Nanobody mutations at the interface with a Lysobacter cyclase

The target was a cyclase from Lysobacter sp., possibly a single domain of it: MHNEYIQVRYRVRDYARWRAVFDDDTVHQRKADVFVRHVLHDEKDPNQITLIAQIKNRAGPVSLSRRKNLDELIEKAGVLRDTVRYRWLGER

The starting nanobody, numbered sequentially along its chain, was: QVQLQESGGGLVQAGGSLRLSCAASGNIDSIGRMGWYRQAPGKEREFVAGISFLSIRYADSVKGRFTISRDNAKNTVYLQMNSLKPEDTAVYYCAARDLILERDYWGQGTQVTVSS

In silico complex, binder last:
């Protein structure tokens, strides 16, 4: 049995503001079977975020990306949208 | 069975503005990437702008002049094109990707013509 993951990386304008919005969104992530296991920041740039989340399948993250209020959440959190990268990951 | 309906093309003078729209319908729950490409006569199709998850990307030639946005409630993406130049003349195509099936869908294209 192999677990699936998504890695999401991006830069934020302000970590504390981003973290508050991120923490408030946790219930919606869990409802979509997205379980954030690591919240990391670059050692030299605390506003460069890396998230590693365990997922049931790709439908969870895709459904979160289709939320009606997603763009409002991104703006509230201060995510720099041209910096966002994601990768689907598997466990060996 | 994803359909993409484009609108907003037309003729405009250099320096003018246009707003393109692309509405997605059908089995869209797995659509996670939408964007715009363009093709001028005798040239290859080129990327213009796109949204995938949180990510937004622009071709260097349009940065600062074009803005992509989306309305998830309407399943629609927009391309606001400002400061248009004759070089922007092309057929603009909406594209979408189903991120689960890994399948691409294309609109019919809409003509944008920028006169000098």
């Amino acid at each position: 049995m192999h677990n699936e993951y998504i890695q999401v990386r991006y830069r934020v304008r302000d970590y504390a503001r981003w973290r508050a919005v991120f923490d408030d969104d946790t219930v919606h992530q869990r409802k979509a079977d997205v379980f954030v296991r690591h919240v990391l920041h670059d050692e030299k740039d605390p506003n460069q975020i890396t998230l590693i989340a365990q997922i049931k399948n790709r439908a969870g993250p895709v459904s979160l990306s289709r939320r009606k209020n997603l763009d409002e959440l991104i703006e509230k959190a201060g995510v720099l949208r041209d910096t966002v990268r994601y990768r689907w990951l598997g466990e060996r | 069975q994803v359909q993409l309906q484009e609108s907003g093309g037309g003729l405009v003078q250099a320096g003018g503005s246009l707003r393109l729209s692309c509405a997605a319908s059908g089995n869209i729950d797995s659509i996670g990437r939408m964007g715009w490409y363009r093709q001028a006569p005798g040239k290859e199709r080129e990327f213009v702008a796109g949204i995938s998850f949180l990510s937004i990307r622009y071709a260097d030639s349009v940065k600062g002049r074009f803005t992509i946005s989306r309305d998830n409630a309407k399943n629609t993406v927009y391309l606001q094109m400002n400061s248009l130049k004759p070089e922007d003349t092309a057929v603009y195509y909406c594209a979408a990707r189903d991120l689960i099936l890994e399948r691409d869908y294309w609109g019919q294209g809409t003509q944008v013509t920028v006169s000098s």

All structures and effects described here were computed, and none rests on a binding measurement.

The first variant carried L54D in CDR2. Binder L54 had packed against target Y10, L70, I74 and V84, and its backbone had hydrogen-bonded to target R81. The predicted effect on binding was strongly detrimental. No reliable complex emerged, probably because a charged carboxylate is costly to bury among nonpolar side chains. The starting design remained the parent sequence.

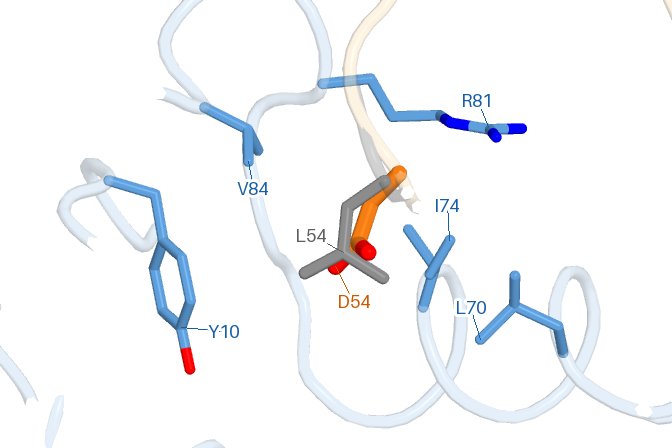
L54D is shown with target Y10, L70, I74, R81 and V84, with the old side chain in gray, the new one in orange and the target residues in blue. Throughout, dashed lines are the polar contacts of just the one model drawn; the description keeps to bonds found in a majority of the models.

I31K changed a CDR1 residue whose backbone had hydrogen-bonded to target R66. The mutant looked like a large step backward in the model. Its placement on the target was uncertain, and the loss of a backbone bond is not an obvious result of a side-chain change. The isoleucine may have helped to shape the loop.

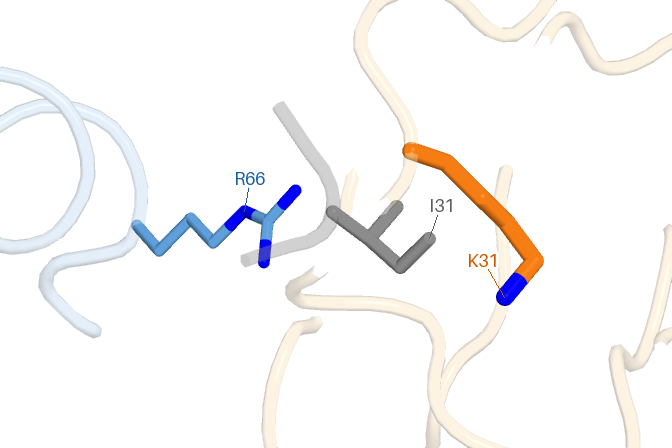
I31K is shown with target R66.

F53Y added a hydroxyl to a CDR2 ring that had packed against target V62, S65, Y86 and W88. Judged against the parent sequence, predicted binding improved. Y53 kept S65 and Y86 but exchanged V62 and W88 for target I6, V8 and P61. Binder L54 traded target Y10 and I74 for S65, binder R70 gained a hydrogen bond to the S65 backbone, and binder I28 stopped packing on target R66. The hydroxyl had no identified bonding partner, so the benefit may have come from repositioning the ring. F53Y was carried forward.

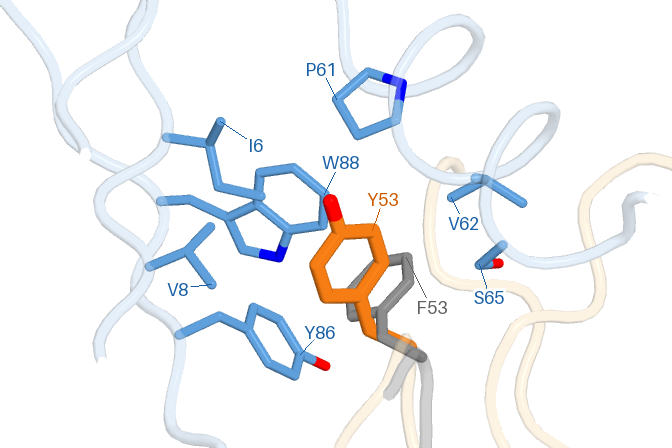
F53Y is shown with target I6, V8, P61, V62, S65, Y86 and W88.

I28Y altered another CDR1 residue with a backbone hydrogen bond to target R66. Predicted affinity worsened. Y28 only grazed R66, which now lay near the like charge of binder R70. The lost bond and the added repulsion may both have contributed, and the mutation was dropped.

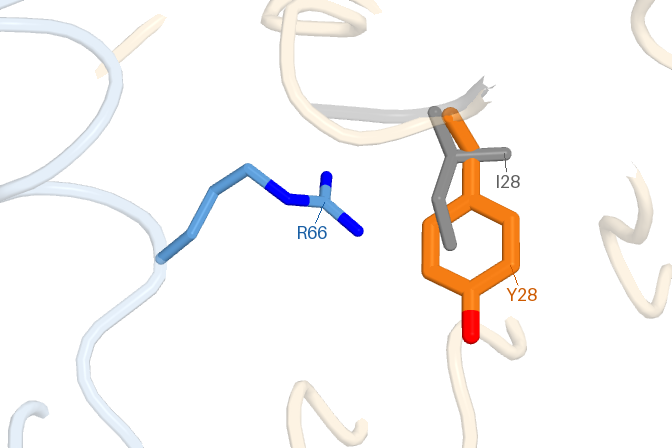
I28Y is shown with target R66.

S55Y replaced a CDR2 serine that had rested on target V84 and hydrogen-bonded to its backbone. The computed effect on binding was strongly unfavorable. The variant could not be placed with confidence, which suggested that there was too little room for a ring so close to the target's main chain.

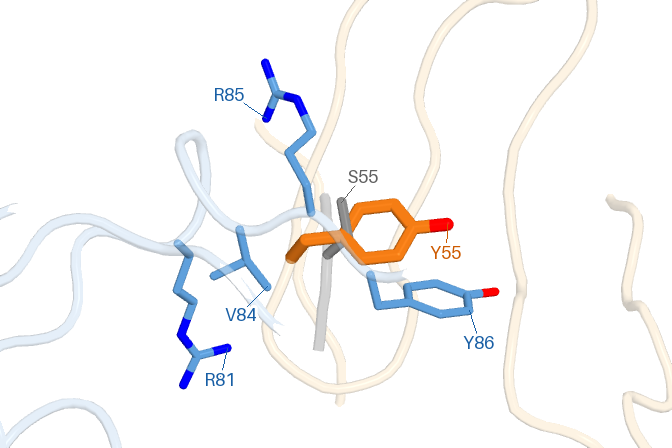
S55Y is shown with target R81, V84, R85 and Y86.

I31Q put a neutral polar side chain at the position whose backbone bonded to target R66. The mutant appeared far worse than the parent sequence in the prediction. As with lysine, no dependable binding mode was found, so positive charge alone was unlikely to explain the sensitivity of this site.

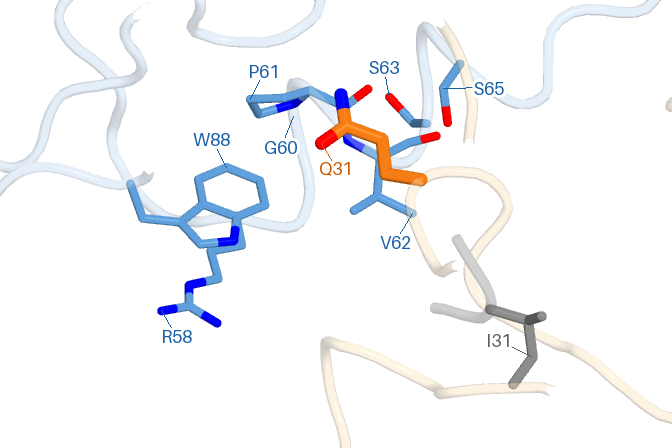
I31Q, laid onto the parent's pose, is shown with target R58, P61, V62, S65 and W88.

G32S added a small polar side chain in CDR1, where glycine had made only marginal contact with target V62. Relative to the parent sequence, modelled binding was sharply reduced. The complex was poorly defined, and the contacts offered no clear explanation, although a hydroxyl may have been ill suited to the nonpolar surface nearby.

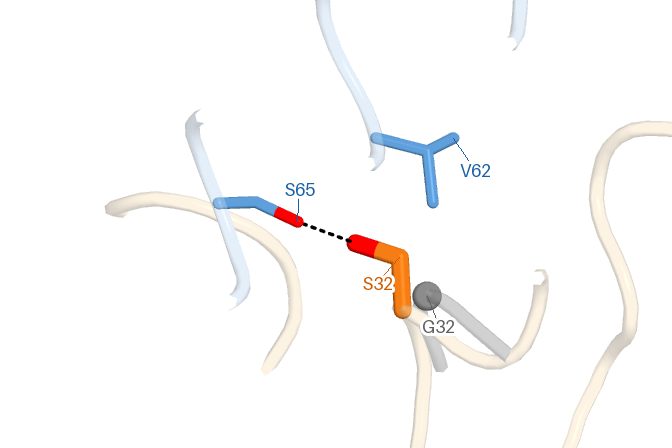
G32S is shown with target V62 and S65.

L99E placed an acid in CDR3, where leucine had packed against target V62 and W88 and formed a backbone hydrogen bond to target R58. Expected affinity declined. E99 kept the bond and the V62 contact, but lost W88 and formed no salt bridge with R58. Elsewhere, binder I28 regained packing on target R66, the Y53 backbone bonded to target R81, and L54 exchanged target S65 for Y10. These shifts apparently did not offset the loss of nonpolar packing on the tryptophan, and leucine was retained.

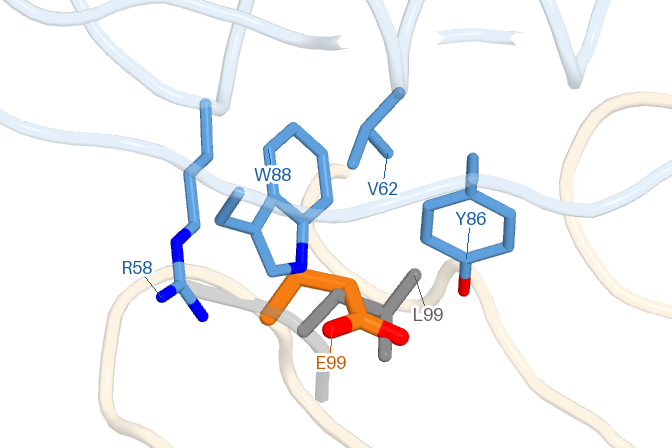
L99E is shown with target R58, V62, Y86 and W88.

L54V shortened a side chain that, in the parent sequence, packed against target S65 and L70 while its backbone bonded to target R81. The predicted effect on binding was severely detrimental. No credible pose was obtained even though valine is nonpolar, implying that the reach or shape of leucine also mattered.

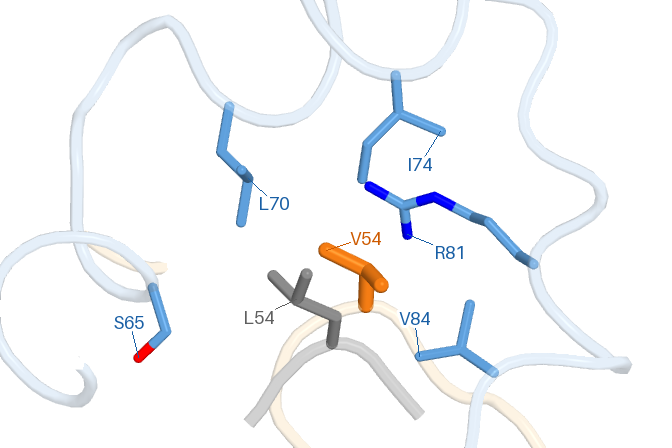
L54V is shown with target S65, L70, I74, R81 and V84.

L54K replaced the same leucine, beside target S65 and L70, with a long basic residue. The mutant looked like a major setback in the model. It too lacked a reliable pose. With both charges and a shorter hydrophobe disfavored, the site appeared to need nonpolar character and a close fit together.

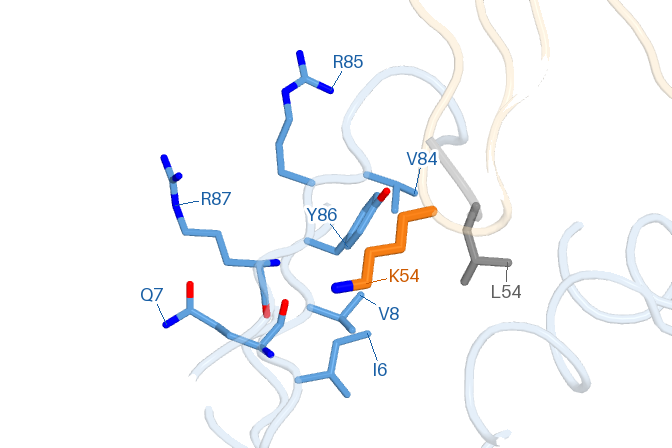
L54K, laid onto the parent's pose, is shown with target I6, V8, V84, R85 and Y86.

S55W substituted an indole for the serine hydroxyl that bonded to the backbone of target V84. Compared with the parent sequence, predicted binding fell steeply. The binder's position became uncertain, as it had with tyrosine, consistent with a tight space at this site.

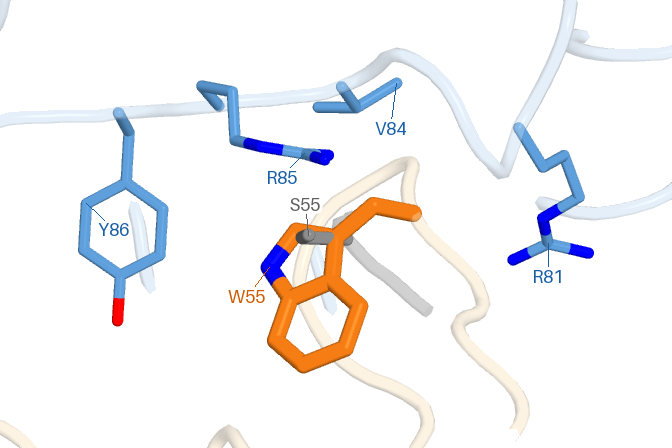
S55W is shown with target R81, V84, R85 and Y86.

R57E reversed the charge of a CDR2 arginine that had packed against target R85 despite their like charges. Computed affinity worsened greatly. A salt bridge might have been expected, but no trustworthy complex formed. Arginines can stack through their flat guanidinium groups, and such packing may have mattered more than the repulsion, though the cause remained unresolved.

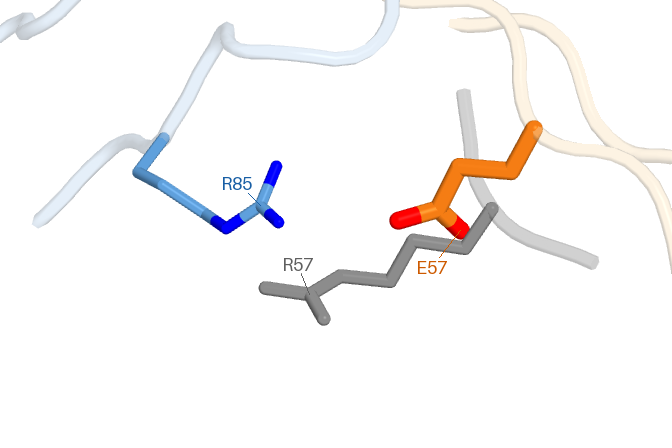
R57E is shown with target R85.

I56K changed a CDR2 residue that had packed against target R81. The modelled effect on binding was highly unfavorable. No pose was well supported, plausibly because a positive charge had replaced a nonpolar contact next to an arginine. The parent sequence still carried only F53Y.

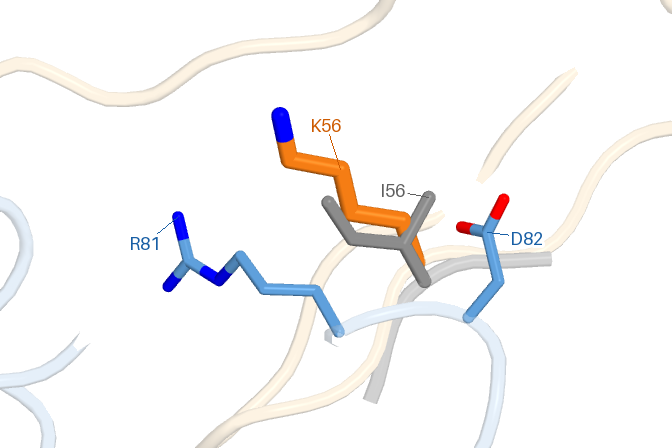
I56K is shown with target R81 and D82.

S55A removed the hydroxyl from the serine that touched target V84 and bonded to its backbone. The mutant looked like an improvement in predicted binding. A55 gave up that bond but packed against both V84 and target Y86. Together with the tyrosine and tryptophan results, this suggested that small size mattered more here than the hydrogen bond. F53Y/S55A became the parent sequence.

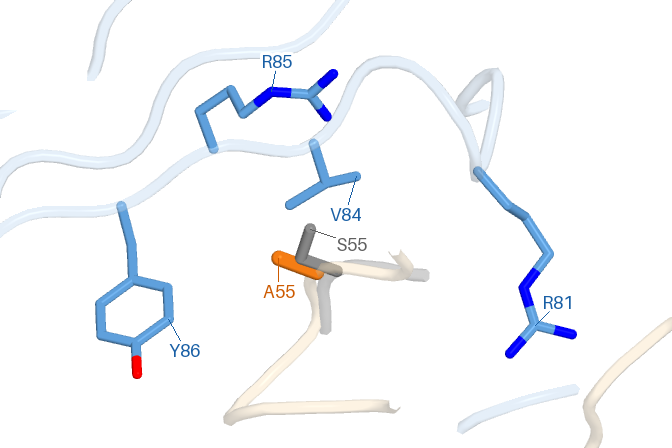
S55A is shown with target R81, V84, R85 and Y86.

I31W introduced a large aromatic residue where the isoleucine backbone bonded to target R66. Judged against the new parent sequence, predicted binding was greatly reduced. Again the binder had no well-defined position. Basic, polar and aromatic replacements had all fared badly, pointing to a possible structural role for isoleucine that its target contacts did not reveal.

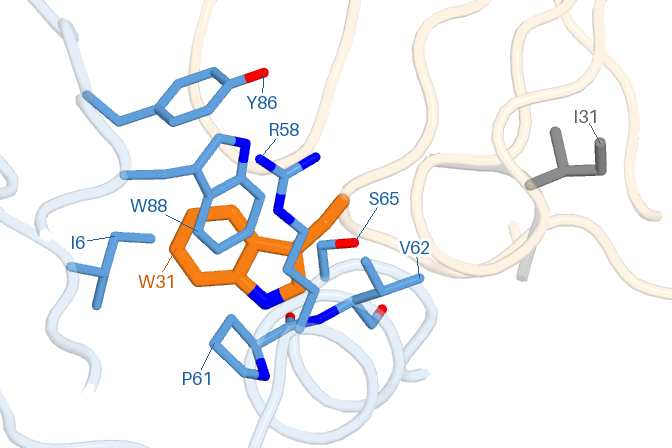
I31W, laid onto the parent's pose, is shown with target I6, R58, P61, V62, S65, Y86 and W88.

G32F placed a phenyl ring at the glycine that had only brushed target V62. Predicted affinity improved. F32 packed against target V62, S65, Y86 and W88, the same residues that F53 had touched in the starting design. Binder Y53 gained target L64 and L70 and lost I6, while binder S52 stopped packing on target Y86 and bonded to it through backbone instead of side chain. The ring probably covered a largely nonpolar patch that serine was too small and polar to fill. G32F was retained.

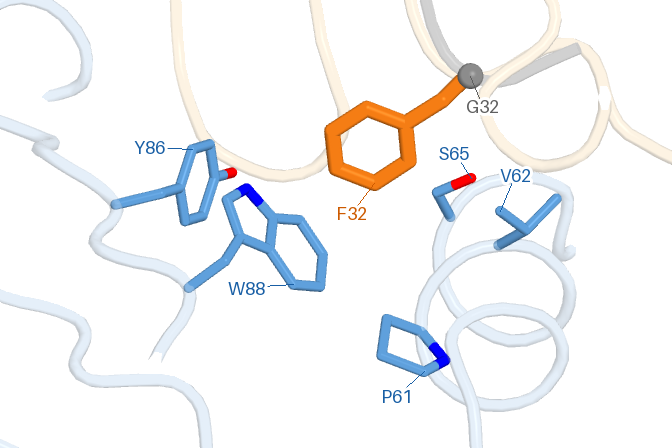
G32F is shown with target P61, V62, S65, Y86 and W88.

The best design overall was G32F/F53Y/S55A, which had a confidently modelled interface and was predicted to bind far better than the starting nanobody: QVQLQESGGGLVQAGGSLRLSCAASGNIDSIFRMGWYRQAPGKEREFVAGISYLAIRYADSVKGRFTISRDNAKNTVYLQMNSLKPEDTAVYYCAARDLILERDYWGQGTQVTVSS

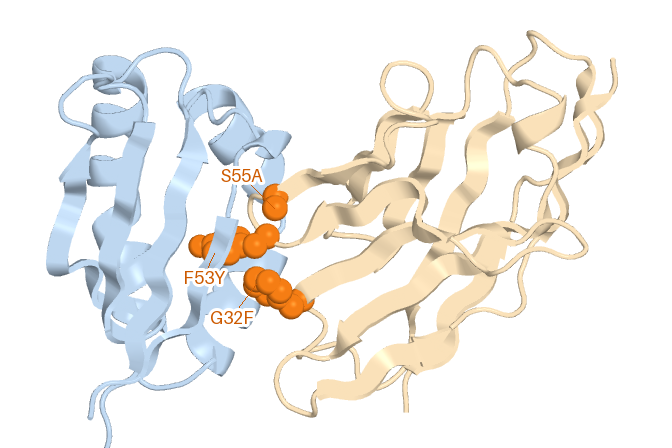
The final complex is shown with the target in pale blue, the binder in pale orange and the side chains that differ from the start as orange spheres.

The predictions favored close, mostly nonpolar packing between the target's helical residues V62, L64, S65, L70 and I74 and its strand residues Y10, Y86 and W88. On the binder, this meant phenylalanine at 32, tyrosine at 53 and leucines at 54 and 99, with a small alanine at 55 against target V84 and Y86. They also favored keeping binder I28 and I31 beside target R66, I56 against target R81, and R57 against target R85. The salt bridges from binder R70 to target D71 and from binder E102 to target R58 were present in both the starting and final models, but neither binder residue was varied.

The predictions disfavored charges at binder positions 54, 56 and 99, valine at 54, aromatic rings at 28 and 55, serine at 32, and every replacement tried at 31. They gave no support to placing acids near the target's arginines, at binder 57 or 99, at the cost of existing packing.